# Editing a nanobody against a Phyllobacterium phasin domain protein

An asparagine on a target helix stood out at this site, touched by three residues of the starting nanobody's CDR3 loop. The target was a phasin domain-containing protein from Phyllobacterium, possibly a single domain of it. All structures and binding effects described here were computed, and none was measured.

Target sequence: MAIDWITTLQEQADFATQIAEDVNQTLDLPDLTPGQASRLYRTVEQGAQTFDRIIDEMEQHDLDVSLTAAAETIADVWTNLSVATANKVRVLQGLAPIEFPRSKDEA

Starting nanobody: QVQLVESGGGMVQPGGSLRLSCAASGFTLKRFTNSWVRRAPGKGPEWVSTISSGFGGTSYADSVKGRFTISRDNAKNTLYLQMNSLKPEDTALYYCTAELGGSPLVRGPPVDYWGQGTQVTVSS

Co-folded model of the target and the binder:
Amino acid sequence: MAIDWITTLQEQADFATQIAEDVNQTLDLPDLTPGQASRLYRTVEQGAQTFDRIIDEMEQHDLDVSLTAAAETIADVWTNLSVATANKVRVLQGLAPIEFPRSKDEA
Amino acid sequence: QVQLVESGGGMVQPGGSLRLSCAASGFTLKRFTNSWVRRAPGKGPEWVSTISSGFGGTSYADSVKGRFTISRDNAKNTLYLQMNSLKPEDTALYYCTAELGGSPLVRGPPVDYWGQGTQVTVSS
């Protein structure tokens, strides 16, 4: 199977960018409920899991560093989206955001 | 709920070996840059080793190169540090971390998840 990695990554980058715009706007809504945030998180996770599988397939090939660097950038978008939506769910449920390391905080 | 739990620490004689484990729950470890960081008594944190997100490139502090090996088992969502030829100066509380540097497309600060640490003591 000949995979066009450039086109695949371009399509995935466009998709991740559009989802990021939608997520950023949705998370700012003043009337967002915990249930709505949870559904957004699960939708983000579906996209992230799809991209995890693309990464896994890329690992089975000896691909040029420019392709793997582009894939890492897209993966970072999905991971940031997953964290942002998970944090919003926690805040709306009255829980603290995901914990910061004590020793890394200022003194 | 996000959690990193280190284990495998203990007391060992100089020249000995230990394998540290860090089990992640509530998130996919491979999506983050994972590091081991240690804090010796009375000192600040010292970076030990990193395995990058996704494709798994590794790097080591000069003080541990050739003696320590970082690895990740994605199926078990677990990070490891194999420590060989241990020295008294390796005595420290060892932390597992998962780091995300942020994205220009996503609002939010960078995140850094840390475990509680596991103690390694190397003494005669």

Residues are numbered sequentially along each chain, not by an antibody scheme. Each mutant was built on and compared with the incumbent, the best design so far.

1. D112E lengthened an acidic CDR3 residue that grazed target Glu99, Phe100 and Pro101. According to the prediction, the binder was no better or worse at holding the target. Glu112 only brushed target Phe100, suggesting a peripheral position. The starting design remained the incumbent.

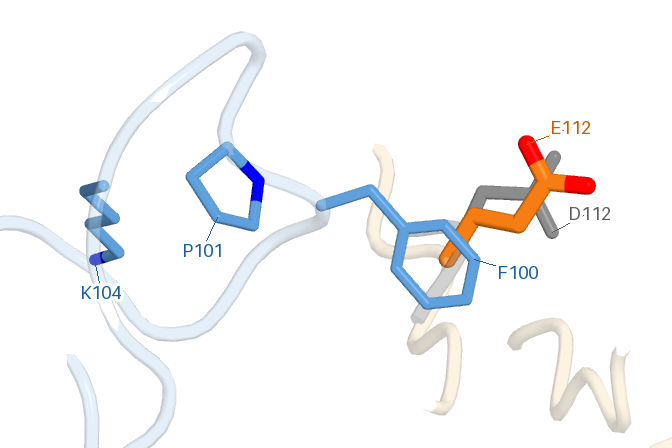
D112E with target Phe100, Pro101 and Lys104, showing the old side chain in gray, the new one in orange and target residues in blue. In every panel, a dashed line is a polar contact in that particular model; only those that persist from model to model count as bonds in the text.

2. L105Y replaced a CDR3 leucine that rested against target Val77 and hydrogen-bonded through its backbone to target Asn24. The computed result was a probable loss in affinity. Tyr105 kept the bond but traded Val77 for target Thr17, so the larger ring may have fitted this surface poorly.

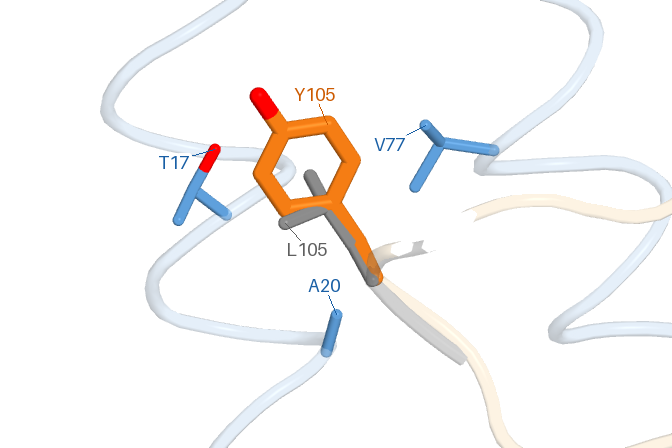
L105Y with target Thr17, Ala20 and Val77.

3. G101K put lysine in place of a CDR3 glycine that had no stable target contact. In the model, the binder appeared to bind more tightly, and this mutant became the incumbent. Lys101 made a backbone hydrogen bond to target Asn80, perhaps because replacing flexible glycine steadied the loop.

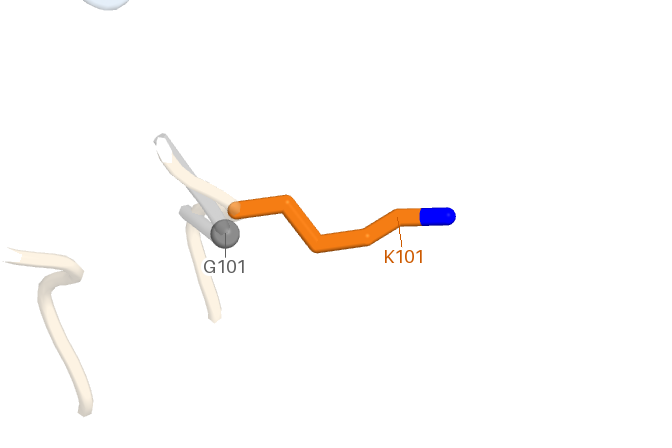
G101K, with no target residue near enough to draw.

4. Y113N exchanged a CDR3 tyrosine lying against target Phe100 for a small amide. Binding was expected to decrease relative to the incumbent. Asn113 found no lasting partner and the pose shifted, taking binder Leu100 off target Thr79 and Val83. The aromatic contact had probably helped to orient the nanobody.

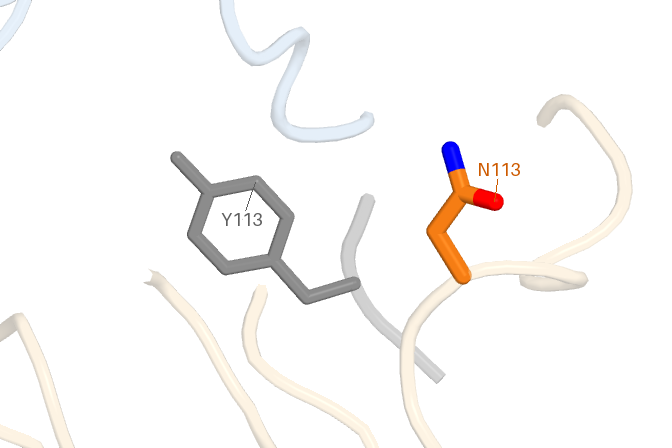
Y113N, with the old binder laid onto the new pose and no target residue near enough to draw.

5. R31T replaced a CDR1 arginine that formed salt bridges with target Glu45 and Asp52 and touched target Thr79. Predicted recognition of the target was far poorer. The mutant could not be placed reliably, so its contacts were unknown, but a short, neutral threonine presumably could not engage both acids.

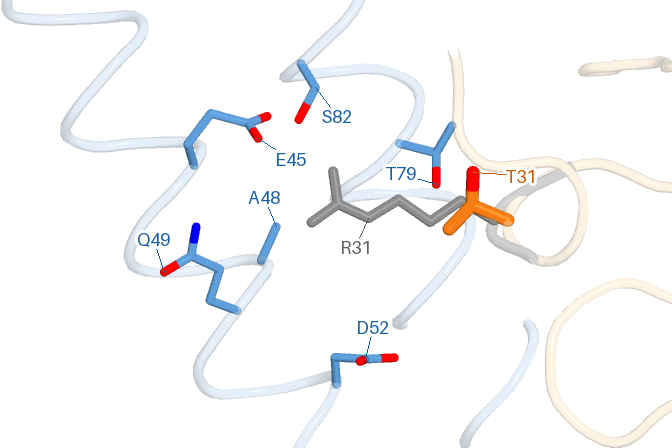
R31T with target Glu45, Asp52 and Thr79.

6. L105V and D112Y came together in CDR3. In the incumbent, Leu105 touched target Thr17, Val77 and Asn24, while Asp112 formed a salt bridge with target Lys104. Interaction with the target was predicted to be disfavoured. Val105 swapped Thr17 for target Ala20, and Tyr112 lay against target Arg102 without the bridge. Either the shorter reach or the lost charge could have been responsible.

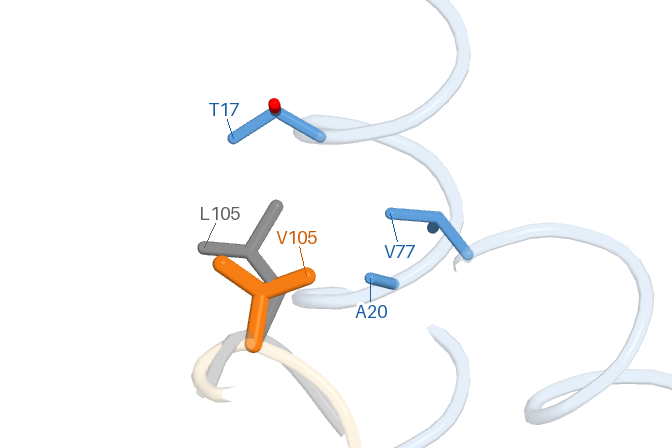
L105V with target Thr17, Ala20 and Val77.

7. F55R replaced a CDR2 phenylalanine nestled among target Ile55, Met58, Glu59, Thr68, Ala71 and Glu72. According to the prediction, the binder became worse at holding the target. Arg55 merely skimmed the patch, and binder Lys30 lost its salt bridge to target Glu59. Despite its glutamates, the patch seemed to prefer a nonpolar ring.

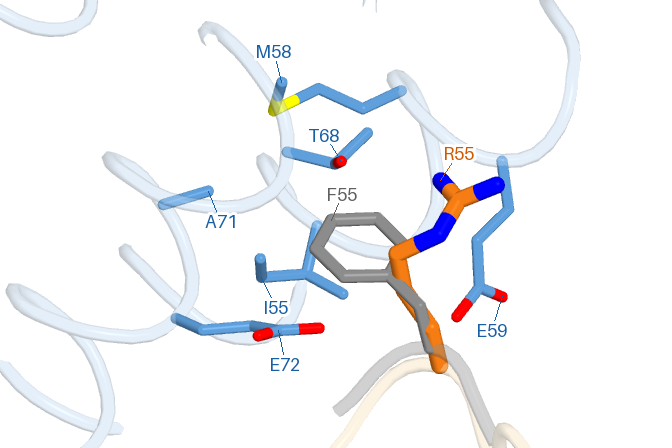
F55R with target Ile55, Met58, Glu59, Thr68, Ala71 and Glu72.

8. K30R in CDR1 was paired with D112E in CDR3. Lys30 had formed salt bridges with target Asp56 and Glu59, and Asp112 with target Lys104. The computed result was a probable gain in affinity, and both edits were carried forward. Arg30 kept its bridges and added packing against target Ile55, while Glu112 had no stable contact. D112E had been neutral earlier, which pointed to Arg30, although K30R was never tried alone.

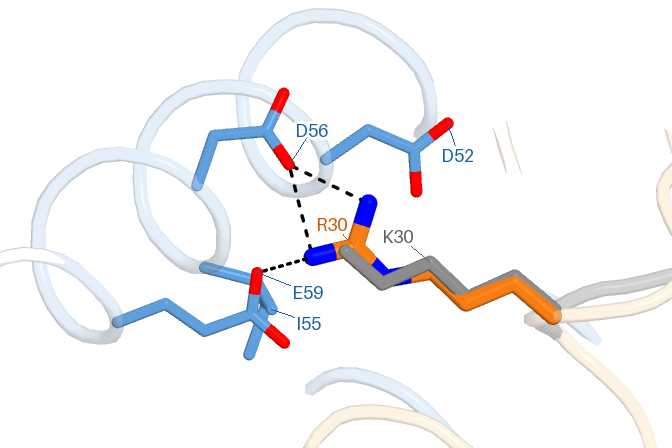
K30R with target Asp52, Ile55, Asp56 and Glu59.

9. V111I enlarged a CDR3 valine that lightly touched target Val83 and Phe100. In the model, the binder appeared to bind less tightly. Ile111 made similarly faint contact with target Val83 and Asn87, which left the loss unexplained.

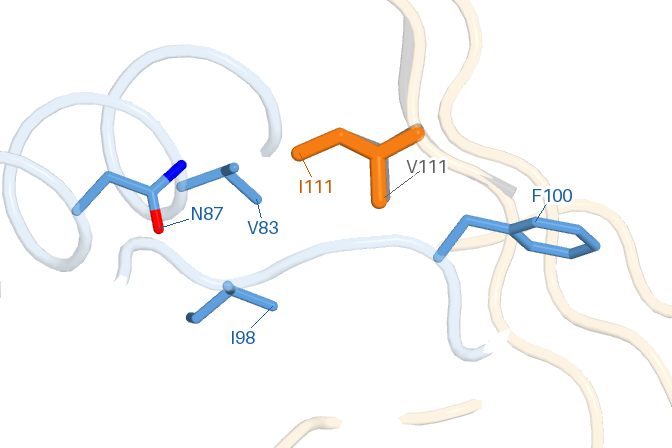
V111I with target Val83, Asn87, Ile98 and Phe100.

10. K101H and P110F both altered CDR3. Lys101 by now had a salt bridge to target Asp76 as well as its backbone bond, whereas Pro110 had no regular partner. Binding was expected to stay level with the incumbent, and neither edit was kept. His101 held the backbone bond and hydrogen-bonded to Asp76, and Phe110 met target Phe100. New packing may have offset the lost bridge, or both changes may have mattered little.

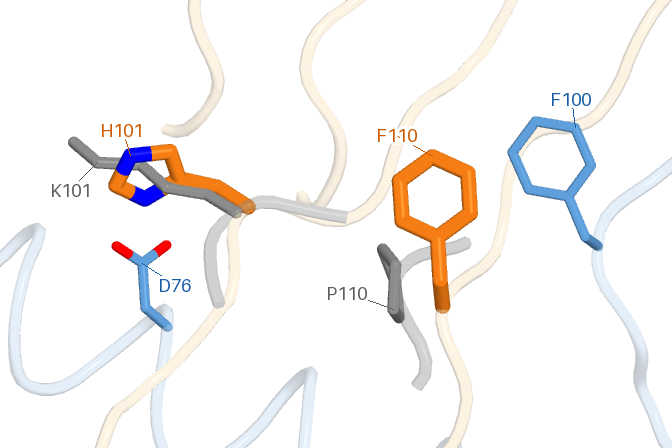
K101H and P110F with target Asp76 and Phe100.

11. S103L and R107H changed a CDR3 serine lying against target Val77 and Asn80, and an arginine bonded to the backbone of target Asn24 and salt-bridged to target Asp28. Predicted recognition was far poorer. Leu103 added contact with target Asp76, but His107 lacked the Asp28 bridge, and binder Lys101 lost its salt bridge and backbone bond. These polar losses probably mattered, though neither edit could be blamed alone.

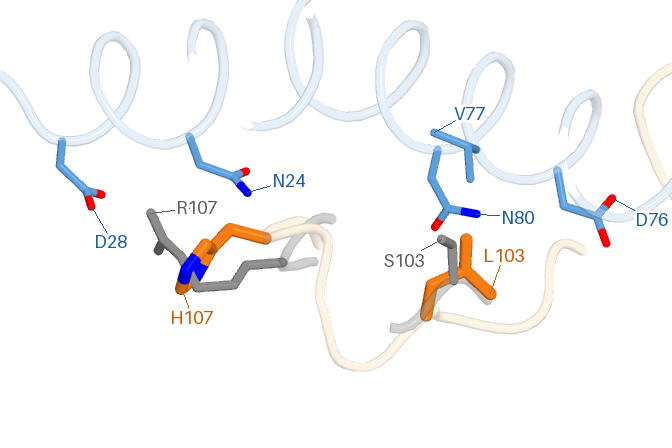
S103L and R107H with target Asn24, Asp28, Asp76, Val77 and Asn80.

12. F55K put lysine where the CDR2 ring had filled the patch around target Ile55, Met58 and Ala71. Interaction was predicted to be strongly disfavoured. Lys55 hydrogen-bonded to the backbone of target Met58 and touched target Glu59 and Thr68, but a thin, charged chain apparently could not replace the ring's broad packing.

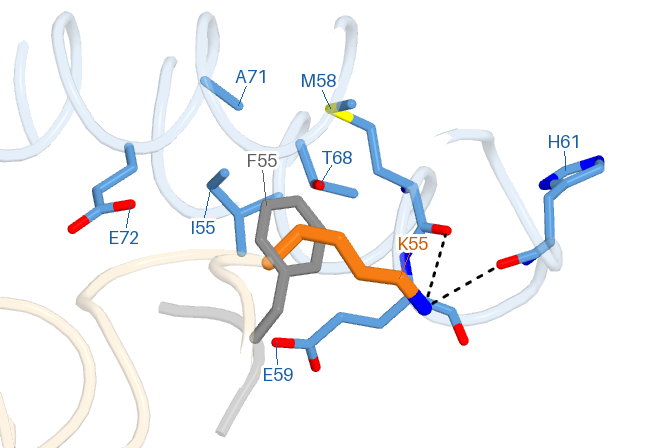
F55K with target Ile55, Met58, Glu59, His61, Thr68, Ala71 and Glu72.

13. R31Q and R107H replaced two arginines, the first paired with target Glu45 and Asp52, the second with target Asp28. According to the prediction, the binder became far worse at holding the target. Gln31 still touched target Thr79 and His107 target Asn24, but their salt bridges were gone. That was the likely cost, and a new bridge from binder Glu112 to target Arg102 did not make up for it.

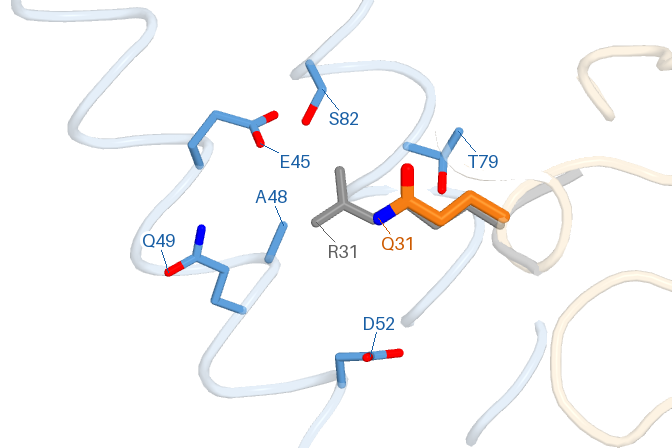
R31Q with target Glu45, Asp52 and Thr79.

14. G102L replaced a CDR3 glycine that grazed target Asp76 and Asn80. The computed result was a probable gain in affinity, making this mutant the incumbent. Leu102 itself only brushed Asn80, but neighbouring binder Ser103 gained a backbone hydrogen bond to it. The benefit may therefore have come through loop shape.

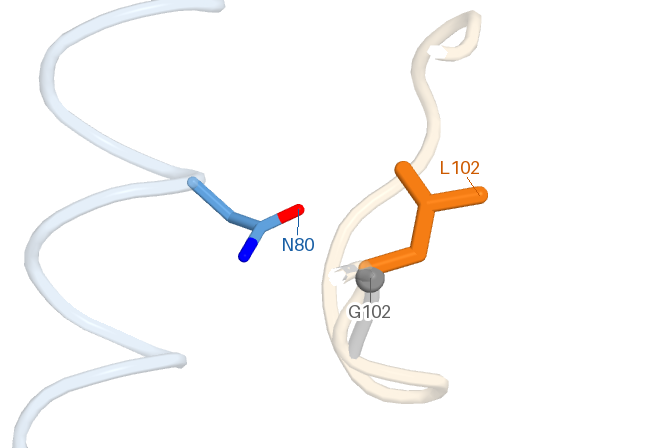
G102L with target Asn80.

15. F55S put a small polar residue in place of the CDR2 ring, which spanned the target patch from Ile55 and Met58 to Ala71 and Glu72. In the model, the binder appeared to bind far less tightly. Ser55 hydrogen-bonded to target Glu72 and touched target Thr68, probably leaving the nonpolar surface uncovered.

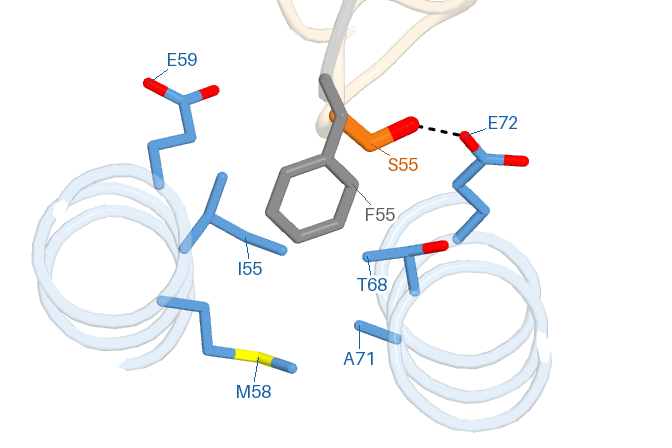
F55S with target Ile55, Met58, Glu59, Thr68, Ala71 and Glu72.

16. G108V added a branched side chain at a CDR3 glycine with no persistent target contact. Binding was expected to stay level with the incumbent, and the edit was not kept. Val108 lay against target Asn80, Val83 and Ala84, and the contacts did not reveal why this extra packing brought no gain.

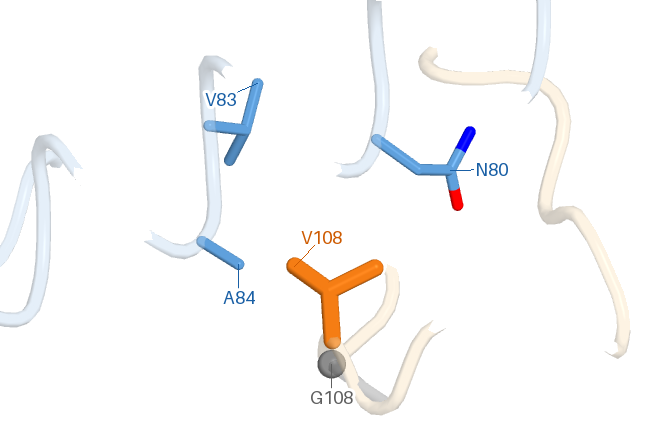
G108V with target Asn80, Val83 and Ala84.

The best design overall was mutant 14, carrying K30R, G101K, G102L and D112E. It was predicted to bind far better than the starting nanobody, and its interface was modelled with confidence.

Final nanobody: QVQLVESGGGMVQPGGSLRLSCAASGFTLRRFTNSWVRRAPGKGPEWVSTISSGFGGTSYADSVKGRFTISRDNAKNTLYLQMNSLKPEDTALYYCTAELKLSPLVRGPPVEYWGQGTQVTVSS

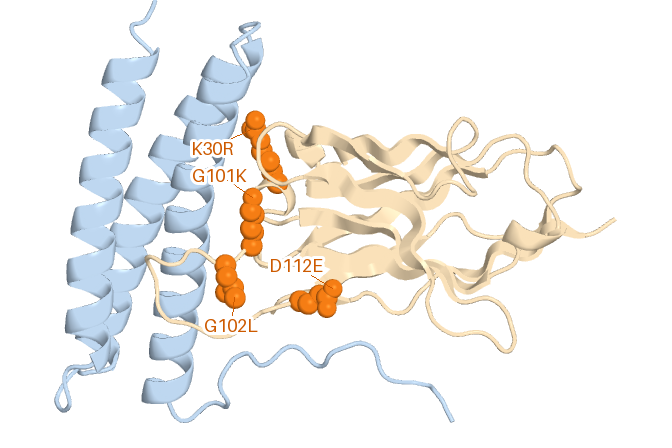
The final complex, with the target in pale blue, the binder in pale orange and side chains that differ from the start as orange spheres.

The predictions favoured a binder that met this target's acids with long, positive side chains: Arg30 for target Asp56 and Glu59, Arg31 for target Glu45 and Asp52, and Lys101 for target Asp76, where histidine was tolerated alongside P110F. Arg107 at target Asp28 fitted the pattern, though it was only changed in paired edits. They also favoured aromatic Phe55 on the patch around target Met58, leucine at binder position 105, and tyrosine over asparagine at 113. Around target Asn80, the preferred CDR3 packed through Leu100 and Val106 and made backbone hydrogen bonds, which appeared as glycines 101 and 102 were replaced.

The predictions argued against removing the arginines, putting charged or small polar residues at binder position 55, and enlarging Val111 to isoleucine. An added contact did not by itself mean better predicted binding.